Q: What are the two sequences, target first?
Target: MSSSDVERLRPLLSVIERRNGGFKKAHLAALAGKLSVCREVSATAVPADIVTMNSLVAVQNLDSGEVYEFRLVFPGGYDAYGAYISVFSQLGSVLIGSKLGSVVALKSPKLQRLKVQEIRFQPEASGRFDL
Starting binder: HTFRELLRAVENPETLPEAHRIAQDGINAFAEAGDYESAEELARAQVRGLKRRSENPASREFLEKFRKVLKILIAFHPNEEFRRRMRRALAEIN

Modelled complex:
């Protein structure tokens, strides 16, 4: 993950933890764990095949074949033209830092196996370090 | 600003991208607060506004964009009541 993304995510997660006396939702605890052990690189050195904040991704449900396209956003993020998913959602928390072609699993609302099919826009690969 | 002002902003917007942003942001905010009824009402207002202007190719394009938003909410949101209400809004697109 880029050090910029980690530096922005870690304080927000700490606020959530403090307000709730811990992480009540398993996916937030898992995200915090991911951030604590992830390899950090500068935004200019992040591989183009990694899901980063504000990336536009397509994921495929491997059982139905359905493809979903959305941006991965911080709280308060916007999308005037497409769909978005919060990084603190169950899906967003497993997608951040995932590699193109990897498969992630969601248990809720039902078991879904999702492939990171495409990264259609990665800010870093497009020179957008201001996002 | 009142809930009725929000409904009017999506149903009679200054621009379609702004309505799309307001609807998506508002639905997510209501869902986070557990107010699934208001989320559904806002989603339906967005659908009504877009359908009323369906002669406009841009309005039809944004209707399909909003269909994708609803499909994602239905596929991935953990709350069954919220998903059920979003399915109702999606059905109105057809």

Q: What is the target, and where does the binder sit?

A: The target is the transcription elongation factor GreA/GreB C-terminal domain-containing protein from Alkalilimnicola ehrlichii, and the binder is a 94-residue minibinder. Every structure and binding effect described here is computed, not measured.

The target's site combines a loop, Gly76 to Ala83, with neighboring strands. It is rich in tyrosine (Tyr68, Tyr78, Tyr81, Tyr84) and has a nonpolar patch around Phe70, Leu91, Leu106 and Leu114. In the model, binder helix 2 lies along the loop, helix 4 covers Tyr81 and the nonpolar patch, and helix 5 reaches Pro109.

Q: The first variant is E37A, on the starting design. What does it do?

A: Glu37 sits on binder helix 3 and has no steady contact with the target. The change is predicted to leave binding about where it was, so the starting design stays the current lead. Ala37 touches nothing on the target either. Two hydrogen bonds elsewhere drop out of the model, from binder Gln24 to the backbone of target Asp79 and from binder Asn28 to target Tyr84, apparently at little cost.

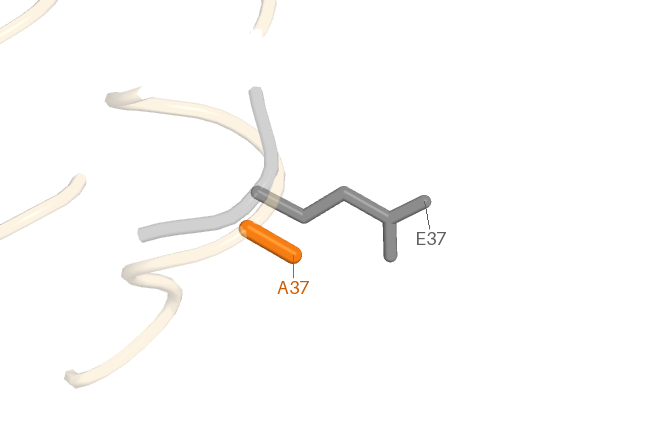
Close-up of E37A, with the old side chain gray and the new one orange; target residues would be blue, but none is close enough to be drawn. In every panel, a dashed line is a polar contact in that particular model; only those that persist from model to model count as bonds in the text.

Q: Next is E37A/E41R/E61R, again on the starting design. How does it compare?

A: Glu41 on helix 3 and Glu61 on helix 4, like Glu37, have no steady target contact. Together the three changes are predicted to improve binding, and all three carry forward in the new current lead. The new side chains don't touch the target, so contacts don't explain the gain. One possibility is the shift toward positive charge, since the target's site includes Glu66, Glu69 and Asp79. E37A alone does little, but nothing separates the two arginines.

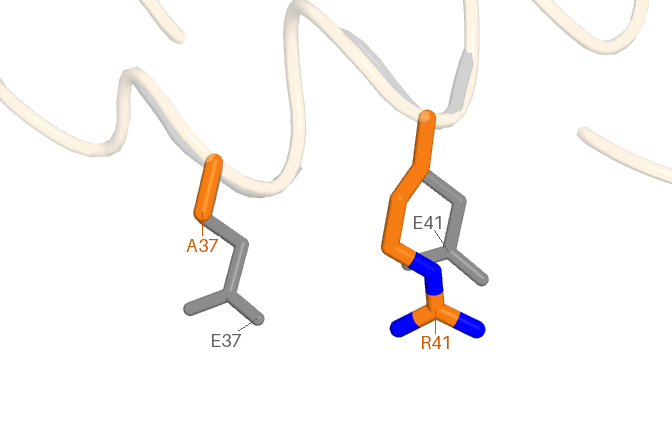
Close-up of E37A and E41R, with no target residue close enough to be drawn.

Q: What about Q24L/K65I/K71L on that lead?

A: All three old residues are polar and in contact. Gln24, on helix 2, hydrogen-bonds through its side chain to the backbone of target Asp79, Gly82 and Tyr84. Lys65, on helix 4, packs against Tyr81 and bonds to its backbone, while Lys71 forms a salt bridge with target Glu66. The variant is predicted to bind much more weakly, and the lead stands. Leu24 and Ile65 keep only nonpolar contacts, and Leu71 has little more than a graze of Tyr68. The likely problem is lost hydrogen bonds and charge pairing, though the trio can't be split here.

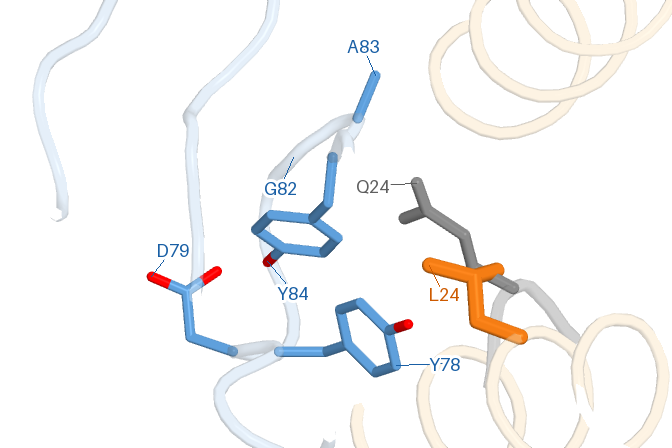
Close-up of Q24L with target Tyr78, Asp79, Gly82, Ala83 and Tyr84.

Q: And A45L?

A: Ala45 is on helix 3, with no steady target contact. Predicted affinity increases, so Leu45 joins the current lead. The leucine makes no steady target contact either, which means the interface doesn't account for the benefit. A larger nonpolar side chain may steady the binder's own fold, but that is only an inference.

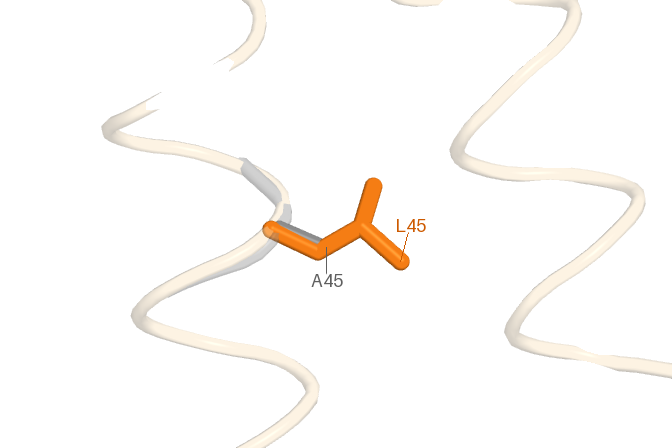
Close-up of A45L, with no target residue close enough to be drawn.

Q: K65F puts an aromatic residue near a tyrosine. What happens?

A: Lys65 lies against target Tyr81. The change is predicted to impair binding, plainly though not drastically, and Lys65 stays. Phe65 still packs on Tyr81, but binder His20 loses its own contact with that tyrosine, and binder Gln24 loses Ala83. Phenylalanine lacks lysine's charge and its ability to hydrogen-bond, which may matter beside this polar loop.

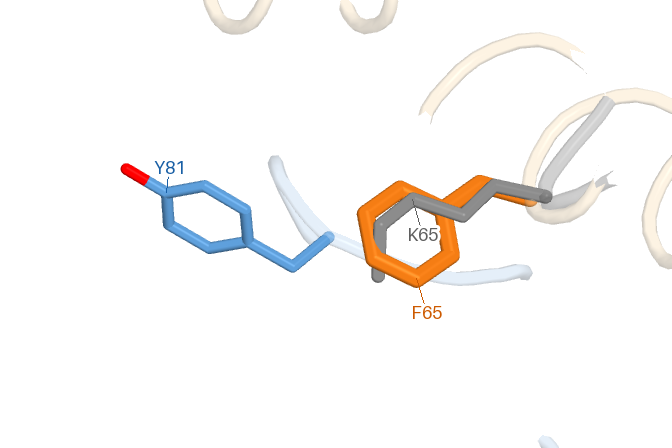
Close-up of K65F with target Tyr81.

Q: How does Q24R/H77R/R83M fare?

A: Gln24 makes its hydrogen bonds to the loop backbone, His77 only brushes target Pro109 from a binder loop, and Arg83 on helix 5 packs on Pro109. As a set, the changes are computed to be strongly unfavorable, and none is kept. Arg24 still bonds to the backbone of Asp79 and Gly82 but no longer to that of Tyr84. Arg77 has no steady contact, and Met83 still rests on Pro109. The lost Tyr84 bond is a plausible factor, but the three changes arrive together.

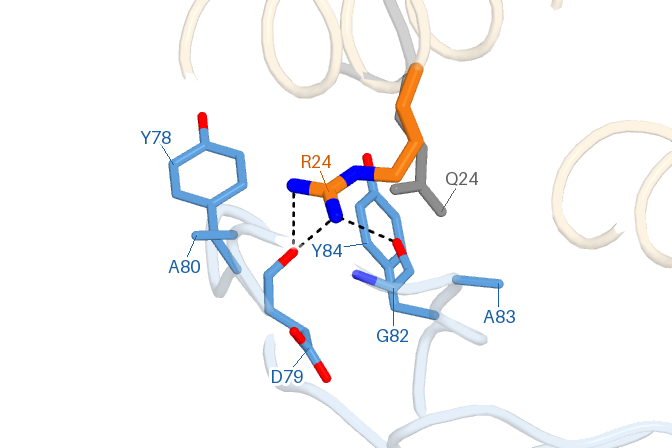
Close-up of Q24R with target Tyr78, Asp79, Ala80, Gly82, Ala83 and Tyr84.

Q: What does N28L do?

A: Asn28, near the end of helix 2, hydrogen-bonds to target Tyr84. Replacing it is expected to hurt binding badly, so asparagine remains. Leu28 packs on Tyr84 without the hydrogen bond, and Gln24 loses its contact with Ala83. A polar side chain may suit this spot better than a greasy one. The bond itself can't be the whole story, because it also disappears in the E37A model at little predicted cost.

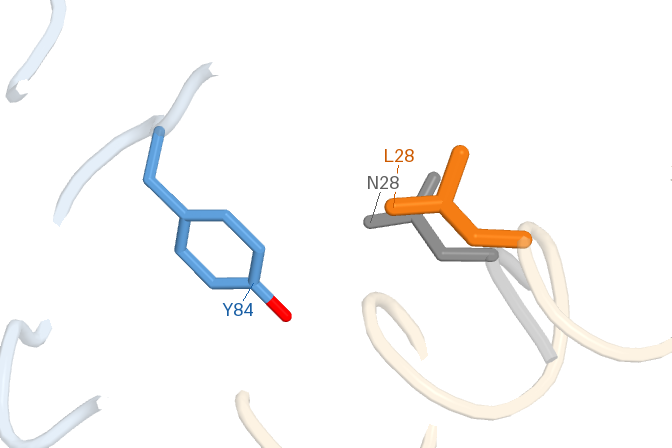
Close-up of N28L with target Tyr84.

Q: Then P17M/D25E/I72W?

A: Pro17 packs on target Tyr81 and Asp25 hydrogen-bonds to Tyr84, both from helix 2. Ile72, on helix 4, fills a nonpolar area formed by Tyr68, Phe70 and Ile85. The combination is predicted to bind far more weakly, and the lead is unchanged. The model doesn't place the new side chains reliably, so their contacts can't be read. Tryptophan is much bulkier than isoleucine and may not fit, but the loss can't be pinned on any one change.

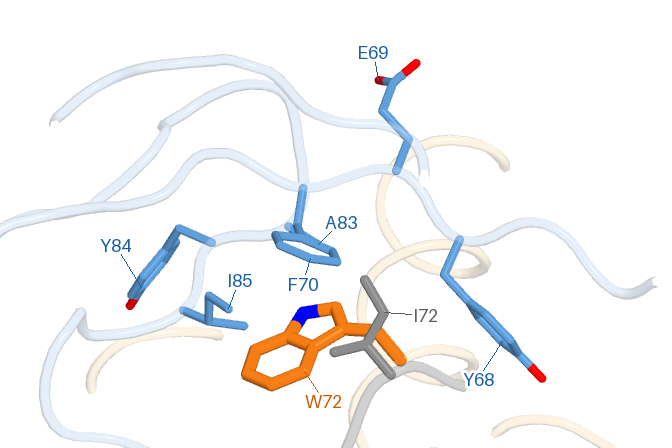
Close-up of I72W with target Tyr68, Glu69, Phe70, Ala83, Tyr84 and Ile85.

Q: Q24M keeps a long side chain. Is length enough?

A: Gln24 both packs on target Ala83 and Tyr84 and hydrogen-bonds to the loop backbone. With methionine, predicted affinity decreases sharply, and the lead keeps glutamine. Met24 holds the packing on both residues but makes none of the hydrogen bonds. Since this is a single change, it suggests that the polar end of glutamine matters as well as its reach.

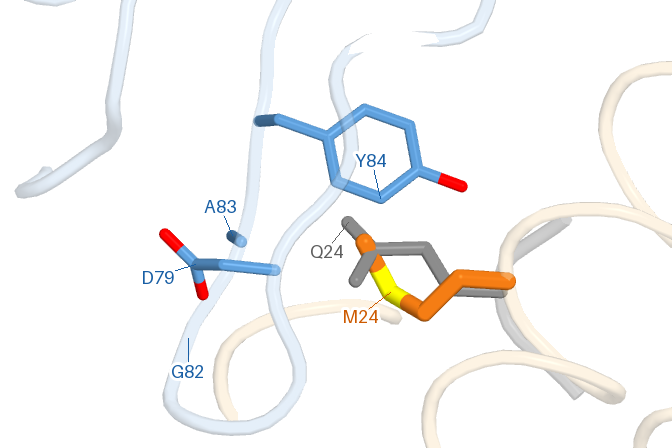
Close-up of Q24M with target Asp79, Gly82, Ala83 and Tyr84.

Q: What does R83I do on its own?

A: Arg83 packs on target Pro109 from helix 5. The swap is computed to be favorable, and Ile83 enters the current lead. Isoleucine packs on the same proline, and a nonpolar side chain probably suits it better than a charged one. Elsewhere, the backbone of binder Arg21 gains a hydrogen bond to Tyr84, while Gln24 loses its bond to Asp79 and Asn28 its bond to Tyr84.

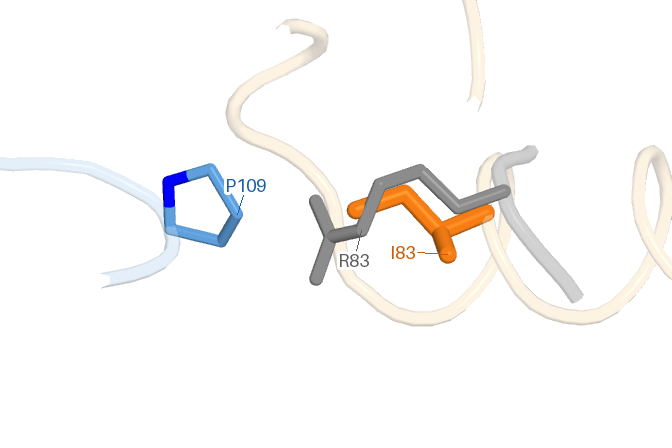
Close-up of R83I with target Pro109.

Q: Q24N keeps the same chemical group on a shorter side chain. What is the result?

A: In this lead, Gln24 hydrogen-bonds to the backbone of target Gly82 and Tyr84 and packs on Tyr84. Shortening it is predicted to impair binding severely, so the change is dropped. Asn24 still packs on Tyr84 but makes neither hydrogen bond. Asparagine is probably too short to reach them.

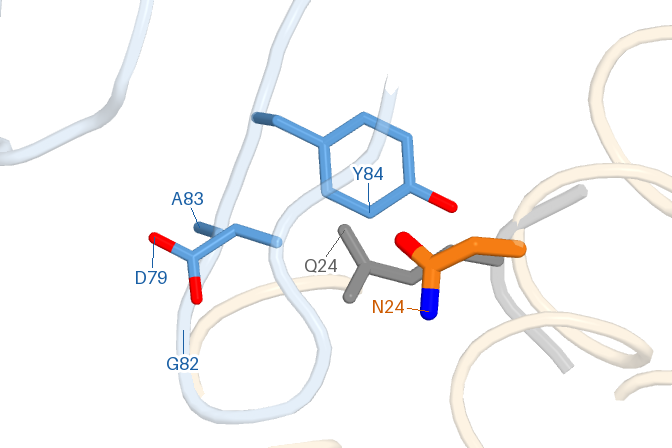
Close-up of Q24N with target Asp79, Gly82, Ala83 and Tyr84.

Q: And R21T/F62G/A75S?

A: Arg21, on helix 2, packs on target Tyr78, and its backbone bonds to Tyr84. Phe62 and Ala75 are on helix 4: the first packs on Tyr81, while the second packs on Tyr68 and bonds to Gln112 through its backbone. The variant is expected to bind much more weakly, and nothing is carried forward. None of the new side chains has a dependable modelled position. Glycine does remove the whole aromatic ring facing Tyr81, a likely cost, but the individual shares are unknown.

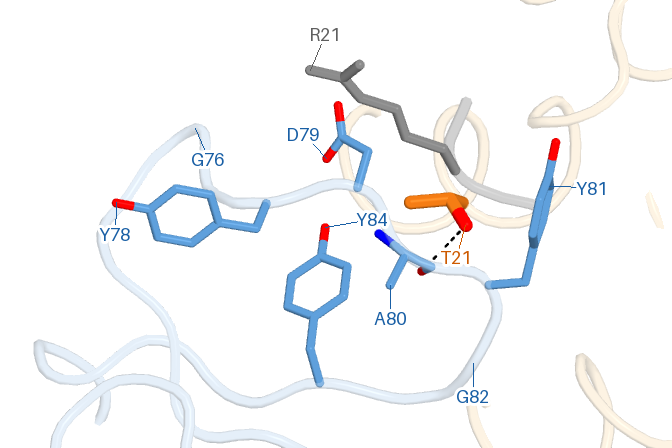
Close-up of R21T with target Gly76, Tyr78, Asp79, Ala80, Tyr81, Gly82 and Tyr84.

Q: D25E now comes alone. Does keeping the charge preserve binding?

A: Asp25 hydrogen-bonds to target Tyr84. Even this small change is computed to be highly unfavorable, and aspartate stays. Glu25 only skims Tyr78 and Tyr84, without the hydrogen bond. The charge is the same, so the extra length is the likely difficulty.

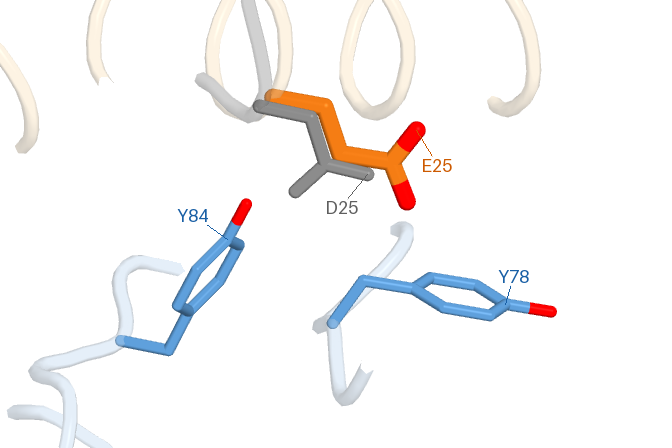
Close-up of D25E with target Tyr78 and Tyr84.

Q: What about R21L?

A: Arg21 packs on target Tyr78 and bonds to Tyr84 through its backbone. The variant is predicted to bind far more weakly, leaving the lead as it is. Leu21 still packs on Tyr78, but its backbone bond is gone, and Asp25 now reaches Tyr84 through its backbone instead of its side chain. Losing arginine's positive charge may contribute, though the contacts explain only part of so large a drop.

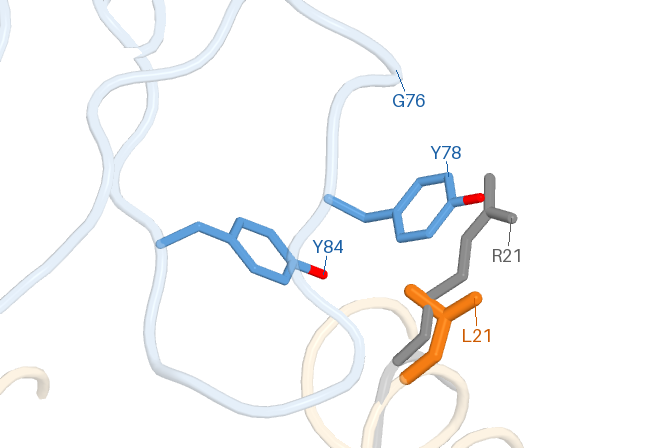
Close-up of R21L with target Gly76, Tyr78 and Tyr84.

Q: V69T swaps side chains of similar size. How does it do?

A: Val69, on helix 4, packs on target Ala83. Predicted affinity falls steeply, and valine is retained. Thr69 barely meets Ala83, although binder Glu80 picks up a contact with Pro109. Threonine's added polarity probably suits this small nonpolar contact poorly.

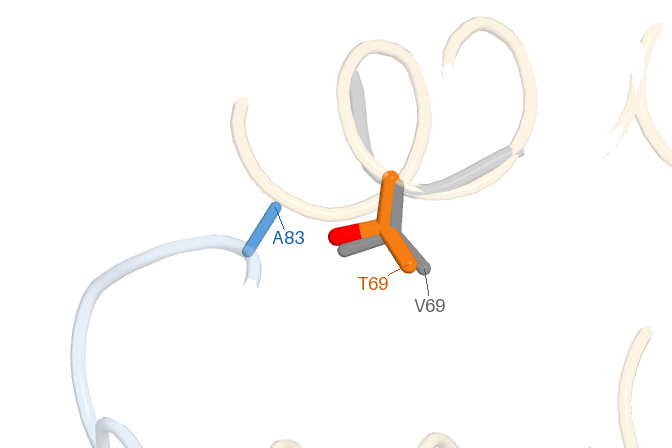
Close-up of V69T with target Ala83.

Q: Q24L appears again, this time alone. What does it show?

A: Gln24 still holds the backbone of target Gly82 and Tyr84 in the lead. The single change is expected to hurt binding greatly, and it is not adopted. Leu24 packs on Tyr84 but cannot hydrogen-bond through its side chain, and Asp25 also loses its bond to Tyr84. Leucine here is therefore enough for a large predicted loss without changes at Lys65 or Lys71.

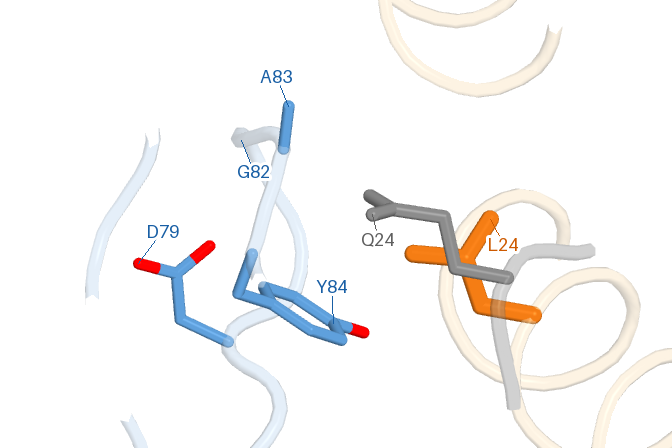
Close-up of Q24L with target Asp79, Gly82, Ala83 and Tyr84.

Q: And Q24R alone?

A: The same glutamine contacts are at stake. Arginine is predicted to weaken binding by a wide margin, so Gln24 remains. Arg24 bonds to the backbone of target Asp79 and Gly82 and packs on Tyr84, but it loses the bond to Tyr84's backbone. That loss is shared by every replacement tried here, which makes it a reasonable suspect.

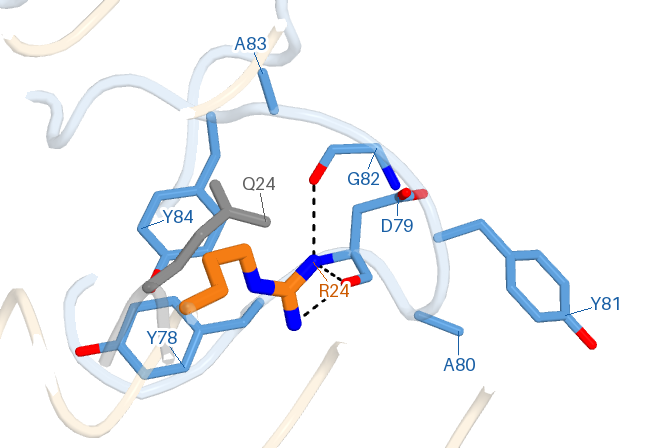
Close-up of Q24R with target Tyr78, Asp79, Ala80, Tyr81, Gly82, Ala83 and Tyr84.

Q: Which design is the overall best?

A: It is the lead carrying E37A/E41R/A45L/E61R/R83I, predicted to bind far more tightly than the starting design. Its model also shows a salt bridge between binder Glu32 and target Lys25.
Final binder: HTFRELLRAVENPETLPEAHRIAQDGINAFAEAGDYASAERLARLQVRGLKRRSENPASRRFLEKFRKVLKILIAFHPNEEFIRRMRRALAEIN

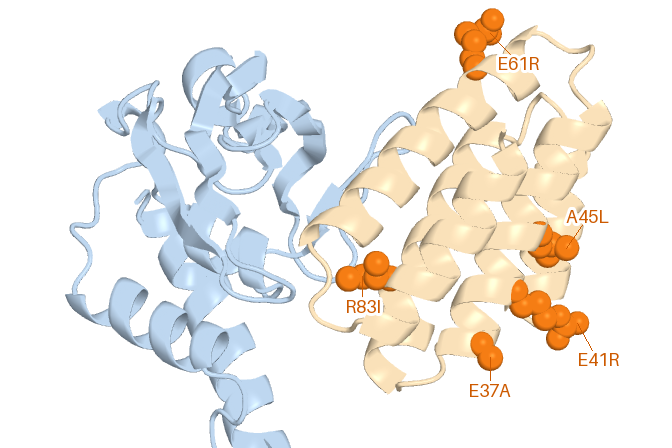
The whole final complex, with the target pale blue, the binder pale orange, and the side chains that differ from the start shown as orange spheres.

Q: What does this target want from a binder?

A: The predictions favor a polar, closely fitted helix 2 against the tyrosine-rich loop. Position 24 wants glutamine: leucine, methionine, asparagine and arginine all cost a great deal. Position 25 wants aspartate rather than the longer glutamate, position 28 favors asparagine over leucine, and position 21 favors arginine over leucine.

On helix 4, position 69 wants a small nonpolar side chain such as valine, and position 65 favors lysine over phenylalanine. Phe62, Ile72 and Ala75 cover Tyr81, Tyr68 and Phe70 in the final model, but they are only tested in combinations, so their separate importance is uncertain. The same holds for Pro17 and Lys71. Phe76, which fills the nonpolar patch around Leu91, Leu106 and Leu114, is never varied. On helix 5, position 83 favors nonpolar isoleucine against Pro109.

Away from the contacts, the predictions favor leucine at 45 and the combined changes at 37, 41 and 61, for reasons the interface doesn't show. The main thing to avoid is trading a hydrogen-bonding side chain beside the loop for a greasy one, or assuming that a similar residue will do: one extra or missing carbon at positions 25 and 24 is enough for a large predicted loss.